# Reading a minibinder's interface with a Methylobacterium antidote protein

The surface this binder covers runs from a loop near the target's N-terminus across neighbouring helices, mixing aromatic, aliphatic and charged side chains. The target is a probable addiction module antidote protein from Methylobacterium.

Target sequence: MIAKNYFWDVTEHLDTPERTPLYIEAVLKDGDAALIASTIGDVARARGMAQIAAETGRSRESLYRALSEKENLQLDTLVGVLKAIGLRLSVQPIAGSEPA

The starting design is an 80-residue helical minibinder that meets the target with its second and third helices.

Starting sequence: SPTKEEIKKIAEEKIAELKSIASEMPEELKEAYKQVVLGFKFLYSEFEIIDDEEELADLLNKIIESKNRLIKMFIESKLQ

This is the structural model for those sequences.
Amino acid sequence: MIAKNYFWDVTEHLDTPERTPLYIEAVLKDGDAALIASTIGDVARARGMAQIAAETGRSRESLYRALSEKENLQLDTLVGVLKAIGLRLSVQPIAGSEPA
Amino acid sequence: SPTKEEIKKIAEEKIAELKSIASEMPEELKEAYKQVVLGFKFLYSEFEIIDDEEELADLLNKIIESKNRLIKMFIESKLQ
Repeated sequence: MIAKNYFWDVTEHLDTPERTPLYIEAVLKDGDAALIASTIGDVARARGMAQIAAETGRSRESLYRALSEKENLQLDTLVGVLKAIGLRLSVQPIAGSEPA
Repeated sequence: SPTKEEIKKIAEEKIAELKSIASEMPEELKEAYKQVVLGFKFLYSEFEIIDDEEELADLLNKIIESKNRLIKMFIESKLQ
């Protein structure tokens, strides 16, 4: 029950479609599963939980529960949310990690 | 005003500070902790859009203020 604007809230700053994929990519670079799961939750909330639920074929409660599983975010939830906002997964080599 | 490189270095240092206490974070502060870390990650993504280093520094400072409030609450929670 912390007052509005007491802590940083990224969802208030995801105000253009260009920002969302850049934000997700910046989090993916470090590979922290809990932060990645939180990022997907942020993106769903920024778009609107009711809208994402409808587009993924889930109830709002089911979606909320799925996005509350921090380090255990299910792959189909991840892919479903990304698809609902017009994004797909892609892979990149890790910078500076070349075979000897 | 700091350069983009200096802003990135400061953000990395603040993230490292937060990560050092992550395992001790009380439940009521876990969401705030993640949002502050993600604030610094959002700052990294804004380098692709914002060229004005003063604007980036202002964003960094806003996130640092939130980090400082979180650290204060964390310390207070350890006094219980």

Every structure and every effect on binding described here comes from computation, not experiment. Each step makes one or more substitutions in the template, meaning the best design so far, and is judged against it.

## 1. I49H

So if I introduce I49H, does binding go down?

Prediction: Yes, it drops sharply. Binder Ile49, on helix 2, packs against target Leu22 and the side chains of Glu18 and Arg19. With histidine, the complex cannot be modelled reliably. A flat, polar ring probably makes a poor replacement for branched hydrocarbon here, so the template keeps isoleucine.

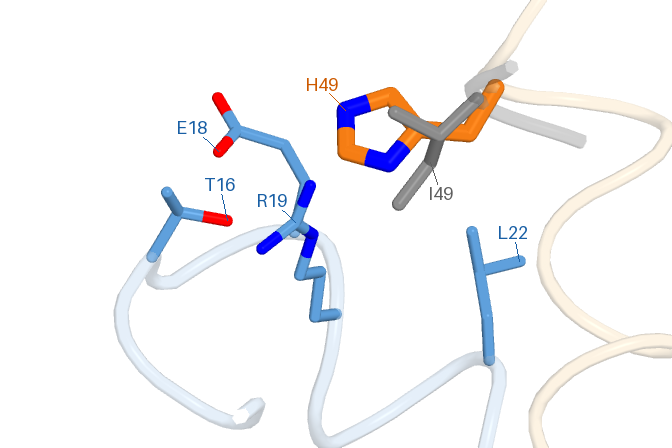
I49H near target Glu18, Arg19 and Leu22, with the old side chain gray, the new one orange and target residues blue. The close-ups each come from a single predicted structure, whose polar contacts are dashed; only those that persist from model to model count as bonds in the text.

## 2. F42V

Is the F42V variant going to bind the target worse?

Prediction: Yes, far worse. Binder Phe42, in the middle of helix 2, lies among target Trp8, Val10, His13, Leu14, Arg19 and Tyr23. The valine variant finds no dependable binding position, plausibly because so small a side chain cannot span this pocket. Phenylalanine stays.

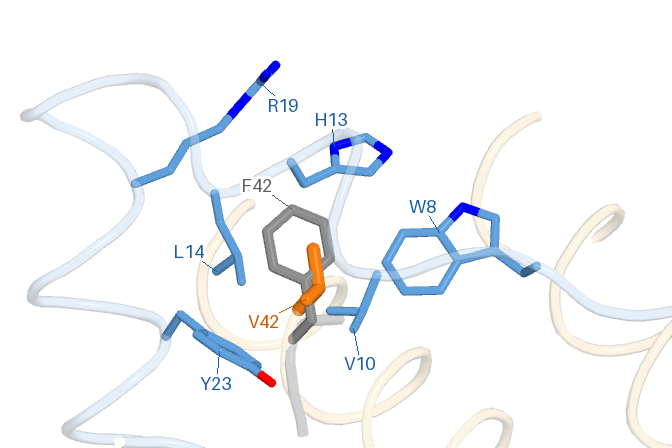
F42V among target Trp8, Val10, His13, Leu14, Arg19 and Tyr23.

## 3. A32G/E46D/E48D

Give me a call on A32G/E46D/E48D: keep, cut, or indifferent?

Prediction: Cut; binding worsens greatly. On binder helix 2, Ala32 touches target Phe7, Glu46 forms a salt bridge with target Arg19, and Glu48 rests on target Leu22. The variant's placement is too uncertain to read contacts from. All three substitutions shorten a side chain and favor helix less, but we cannot blame any one of them.

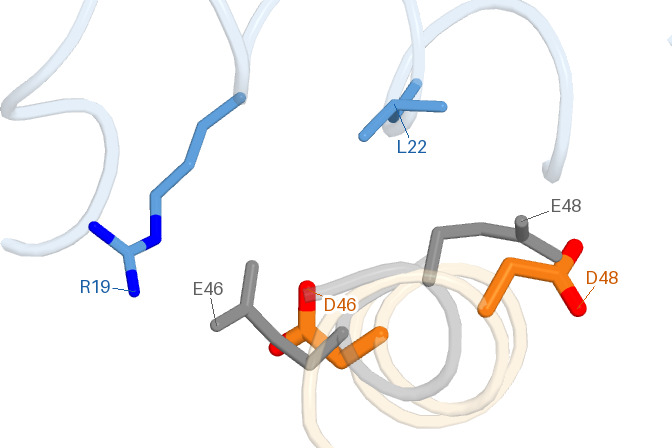
E46D and E48D near target Arg19 and Leu22, with the variant laid onto the template's pose.

## 4. L38V/I49Y/R69N

Would L38V/I49Y/R69N hurt how this binder sticks to the target?

Prediction: Yes, badly. In the template, binder Leu38 packs on target Val27, Leu35 and Ser38, and binder Ile49 on the patch around target Leu22. From helix 3, binder Arg69 hydrogen-bonds to the backbone of target Tyr6. No convincing complex emerges, and the set is dropped. Putting another ring at position 49 echoes step 1, though the two shortened side chains could matter as much.

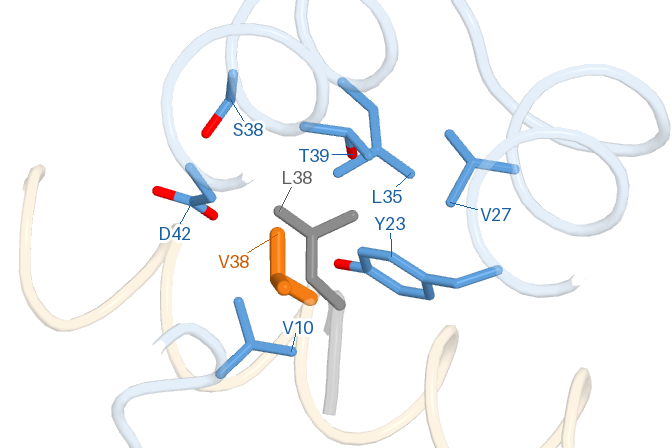
L38V near target Tyr23, Val27, Leu35 and Ser38.

## 5. F42I

Is the F42I variant worse at binding the target than the template?

Prediction: Yes, much worse. Isoleucine is larger than valine, yet the binder again has no trustworthy placement. Both replacements are hydrophobic, so that property alone seems insufficient: the pocket between target Trp8 and Tyr23 probably needs the reach and flat face of binder Phe42. The template is unchanged.

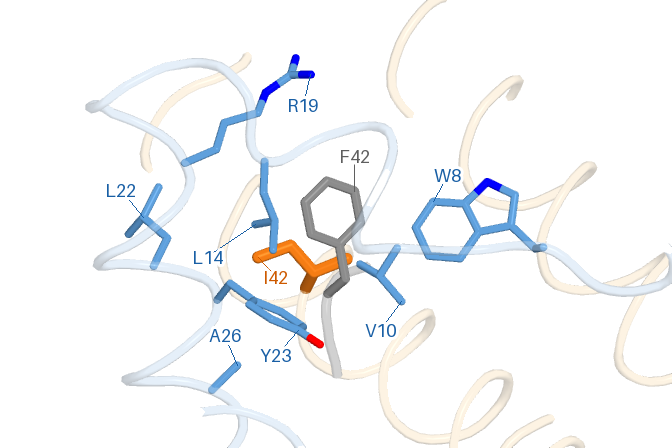
F42I among target Trp8, Val10, Leu14, Arg19 and Tyr23.

## 6. K41L

So if I introduce K41L, does binding go down?

Prediction: No, it goes up. Binder Lys41, on helix 2, packs on target Val27 and forms a salt bridge with target Asp30. Leucine packs against both, while binder Lys19 on helix 1 takes over the salt bridge. The likely benefit is better hydrophobic cover for the valine without stranding the aspartate. Binder Gln35 loses its hydrogen bond to target Asp42, and binder Leu38 its contact with target Ser38. K41L joins the template.

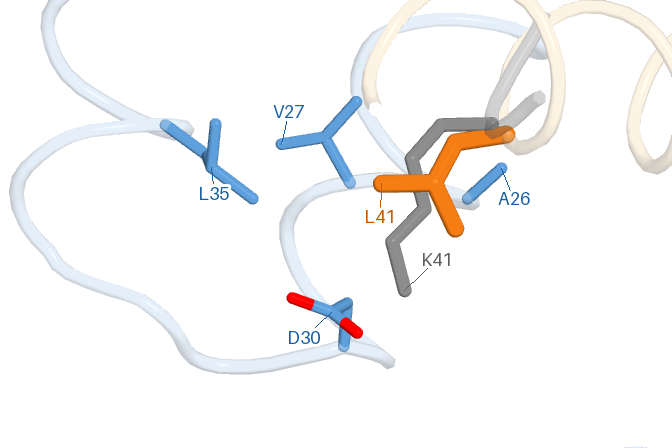
K41L beside target Ala26, Val27, Asp30 and Leu35.

## 7. Q35K/L38K/Y44L

Is the Q35K/L38K/Y44L variant going to bind the target worse?

Prediction: No, better. All three sit on binder helix 2. Gln35 only grazes the target, whereas Lys35 forms a salt bridge with target Asp9. Binder Leu38 packs on target Tyr23, Val27 and Leu35; lysine keeps the tyrosine contact, hydrogen-bonds to target Ser38 and pairs with target Asp42. Binder Tyr44 brushes target Ala26, and its replacement makes no lasting contact.

Matching positive charges to this acidic surface is an appealing explanation, but no substitution is tested alone. All three enter the template.

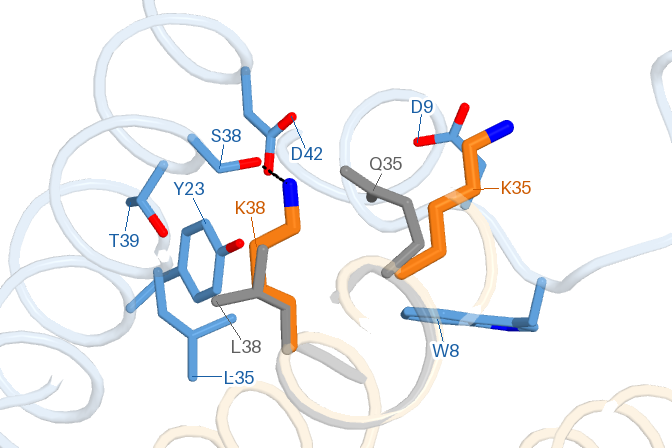
L38K and Q35K near target Asp9, Tyr23, Ser38 and Asp42.

## 8. K38Q

Give me a call on K38Q: keep, cut, or indifferent?

Prediction: Indifferent; binding is about flat. Binder Gln38 gives up lysine's bonds to target Ser38 and Asp42, but still packs on target Tyr23, touches Leu35 and hydrogen-bonds to Thr39. The salt bridge therefore looks dispensable when another long, polar side chain can find a partner. The template retains lysine.

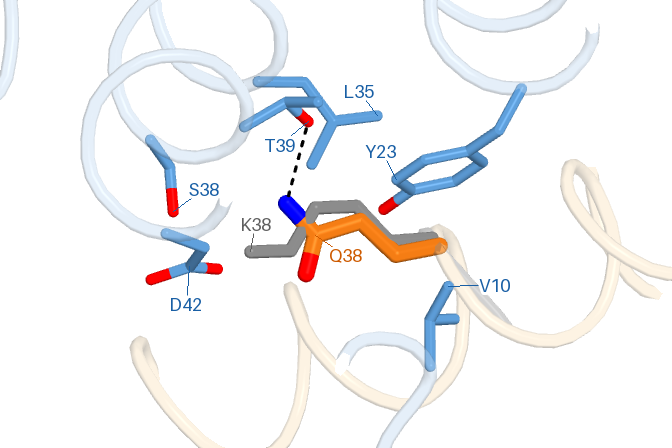
K38Q near target Tyr23, Leu35, Ser38, Thr39 and Asp42.

## 9. S45F

Would S45F hurt how this binder sticks to the target?

Prediction: Yes, it should hurt. Binder Ser45 rests on target Leu22, and phenylalanine also reaches target Arg19 and Tyr23. Its helix 2 neighbours pay for that: Glu46, Glu48 and Ile49 lose packing against target Arg19, Leu22 and Glu18, respectively. The ring seems to wedge this end of the helix away, so serine stays.

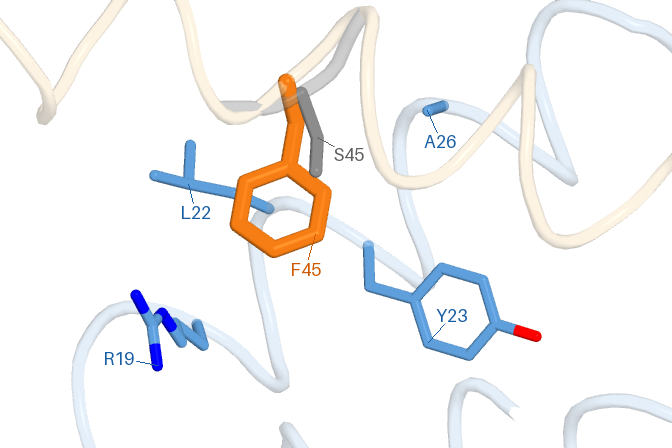
S45F against target Arg19, Leu22, Tyr23 and Ala26.

## 10. A32L

Is the A32L variant worse at binding the target than the template?

Prediction: No, it is roughly equivalent. Near the start of binder helix 2, leucine packs on target Phe7 just as alanine does. Binder Val36 gains contact with that ring, among other shifts, while binder Met73 leaves target Tyr6. The extra hydrocarbon seems to fit without adding much, and it is not adopted.

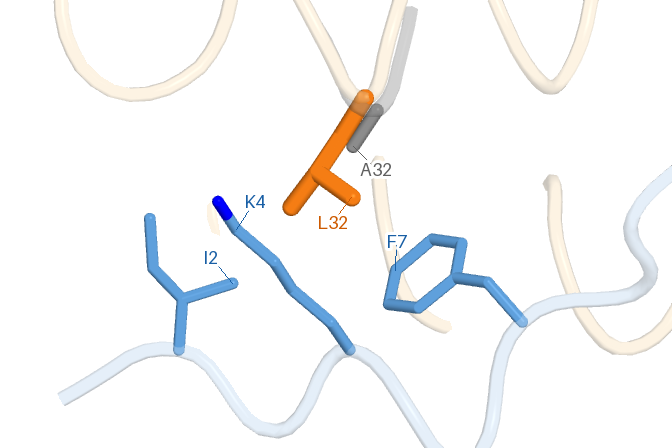
A32L near target Ile2, Lys4 and Phe7.

## 11. E31D

So if I introduce E31D, does binding go down?

Prediction: No, it holds about steady. Binder Glu31 lies against target Glu69, bringing like charges together. The shorter aspartate has no consistent target contact. Any relief from repulsion may be offset by lost packing, or both may be minor at this edge. The template keeps glutamate.

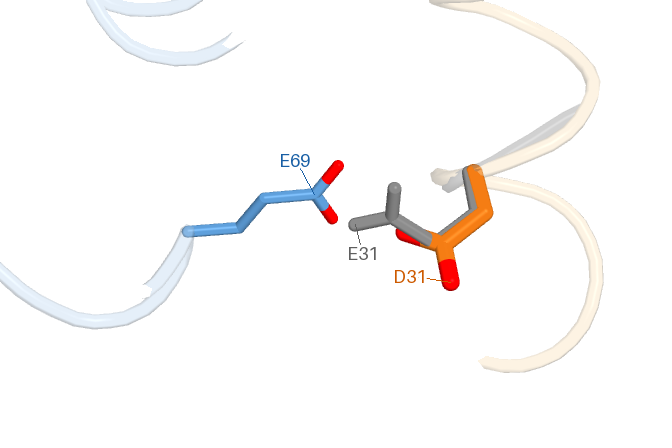
E31D near target Glu69.

## 12. A32W

Is the A32W variant going to bind the target worse?

Prediction: No, about equally well. Tryptophan takes over alanine's contact with target Phe7. Binder Val36, Arg69 and Leu70 also come to touch that ring, and binder Met73 again leaves target Tyr6. Room for so large a residue suggests an open rim. Alanine remains.

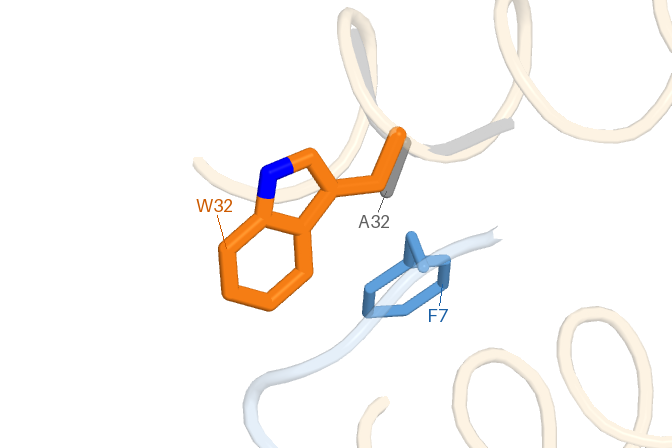
A32W beside target Phe7.

## 13. K62A

Give me a call on K62A: keep, cut, or indifferent?

Prediction: Indifferent; binding barely moves. Binder Lys62, on helix 3, only skims target Trp8, and so does alanine. Neither its length nor its charge appears to matter much here, and the template stays as it is.

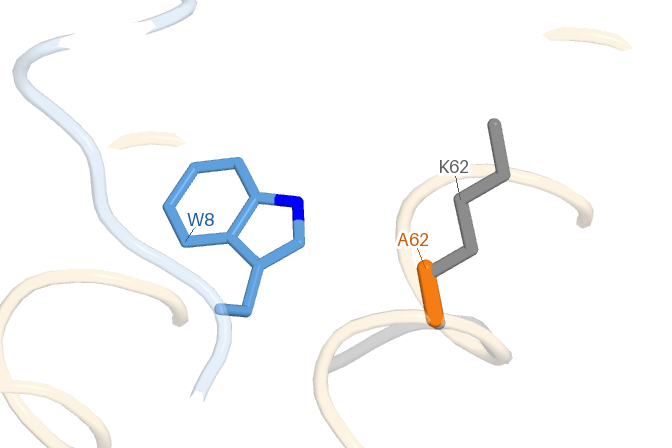
K62A near target Trp8.

## 14. A32G/G39F/E48I

Would A32G/G39F/E48I hurt how this binder sticks to the target?

Prediction: No, likely no real effect. Binder Gly32 has less contact with target Phe7 than alanine does, while binder Ile48 rests on target Leu22 as glutamate does. Binder Gly39 hardly reaches target Trp8, but phenylalanine packs on target Trp8, Val10 and His13.

Meanwhile, binder Phe42 loses target Trp8, and binder Lys35 loses its salt bridge to target Asp9. Gains and losses may cancel, and the set is not carried forward. A32G also appears in step 3, so its tolerance here points tentatively to the aspartates there, although the template and accompanying substitutions differ.

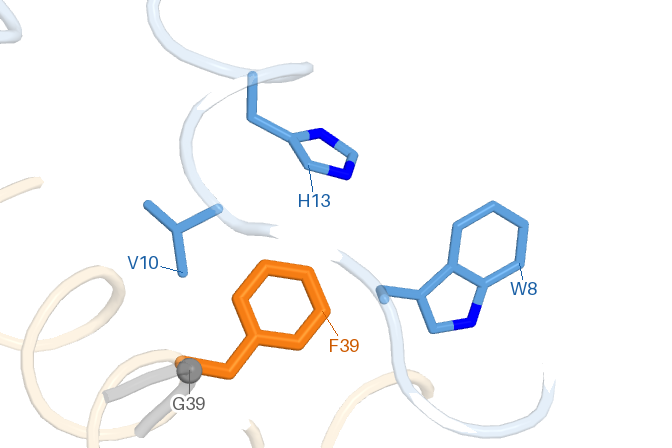
G39F against target Trp8, Val10 and His13.

## 15. S66D

Is the S66D variant worse at binding the target than the template?

Prediction: No, it is comparable. Binder Ser66, on helix 3, hydrogen-bonds to the backbone of target Trp8. Aspartate preserves that bond and touches target Phe7, while binder Ile63 loses its packing on target Trp8. Either short, oxygen-bearing side chain seems adequate. Serine is retained.

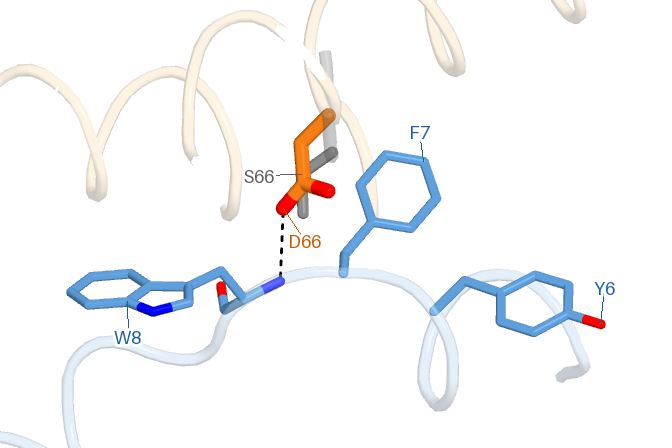
S66D beside target Tyr6, Phe7 and Trp8.

## 16. A32I

So if I introduce A32I, does binding go down?

Prediction: No, it stays about level. Binder Ile32 packs on target Phe7 in alanine's place. As with leucine and tryptophan, small gains elsewhere accompany the loss of binder Met73's contact with target Tyr6. Added bulk here seems only to redistribute contacts, so the template keeps alanine.

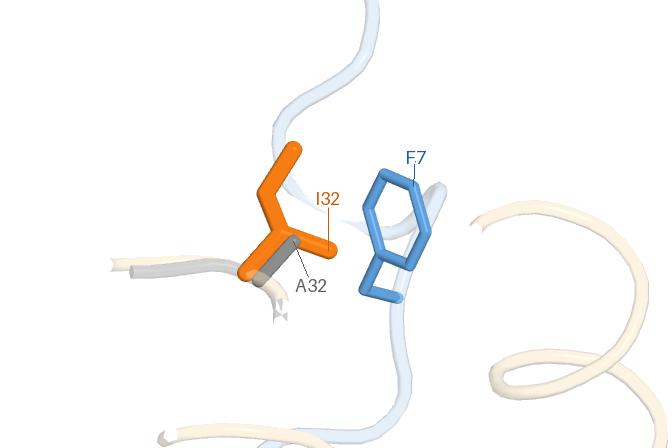
A32I beside target Phe7.

## 17. K19H/K34Y/E46Y

Is the K19H/K34Y/E46Y variant going to bind the target worse?

Prediction: Yes, worse. Binder Lys19, Lys34 and Glu46 form salt bridges with target Asp30, Glu69 and Arg19, respectively, and all three disappear. Binder His19 and Tyr46 hydrogen-bond to the same partners instead, while binder Tyr34 keeps only the packing on target Leu35. Binder Val37 and Ile49 also lose some packing. Weaker charge pairing is a plausible cause, though we cannot divide the cost among the substitutions. None is kept.

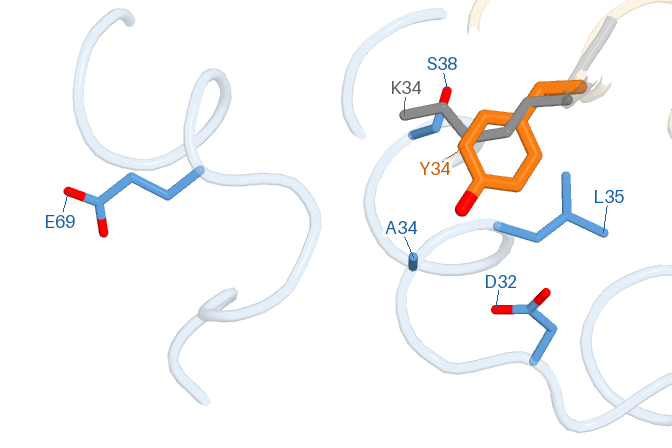
K34Y near target Asp32, Ala34, Leu35, Ser38 and Glu69.

## What this target wants from a binder

The best design is the template from step 7, carrying Q35K/L38K/K41L/Y44L. It is predicted to bind far better than the starting design, and its interface is modelled with confidence.

Final sequence: SPTKEEIKKIAEEKIAELKSIASEMPEELKEAYKKVVKGFLFLLSEFEIIDDEEELADLLNKIIESKNRLIKMFIESKLQ

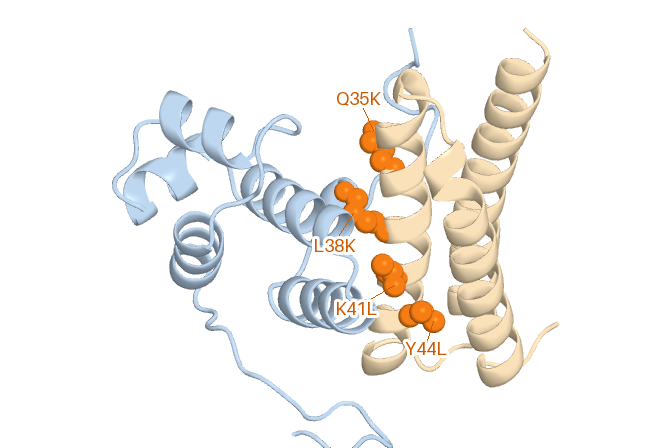
The whole final complex, with the target pale blue, the binder pale orange and the side chains that differ from the start as orange spheres.

The predictions favor a hydrophobic core on binder helix 2: Phe42 in the pocket between target Trp8 and Tyr23, Ile49 against target Leu22, and Leu41 over target Val27. Between them, position 45 does better with serine than with a bulky ring.

Around that core, they favor complementary polar groups. Binder Lys19, Lys34 and Lys35 face target Asp30, Glu69 and Asp9, and binder Glu46 faces target Arg19, though none of these pairs is tested alone. Binder position 38 accepts either lysine or glutamine. On helix 3, serine or aspartate at 66 and arginine at 69 hydrogen-bond to the backbone of the target's N-terminal loop. The substitutions tried singly at binder positions 31, 32 and 62 make little predicted difference.

The predictions argue against valine or isoleucine at binder position 42, histidine at 49, phenylalanine at 45, and giving up several salt bridges at once. They favor side chains that fit their own patch of the target while leaving their neighbours' contacts in place.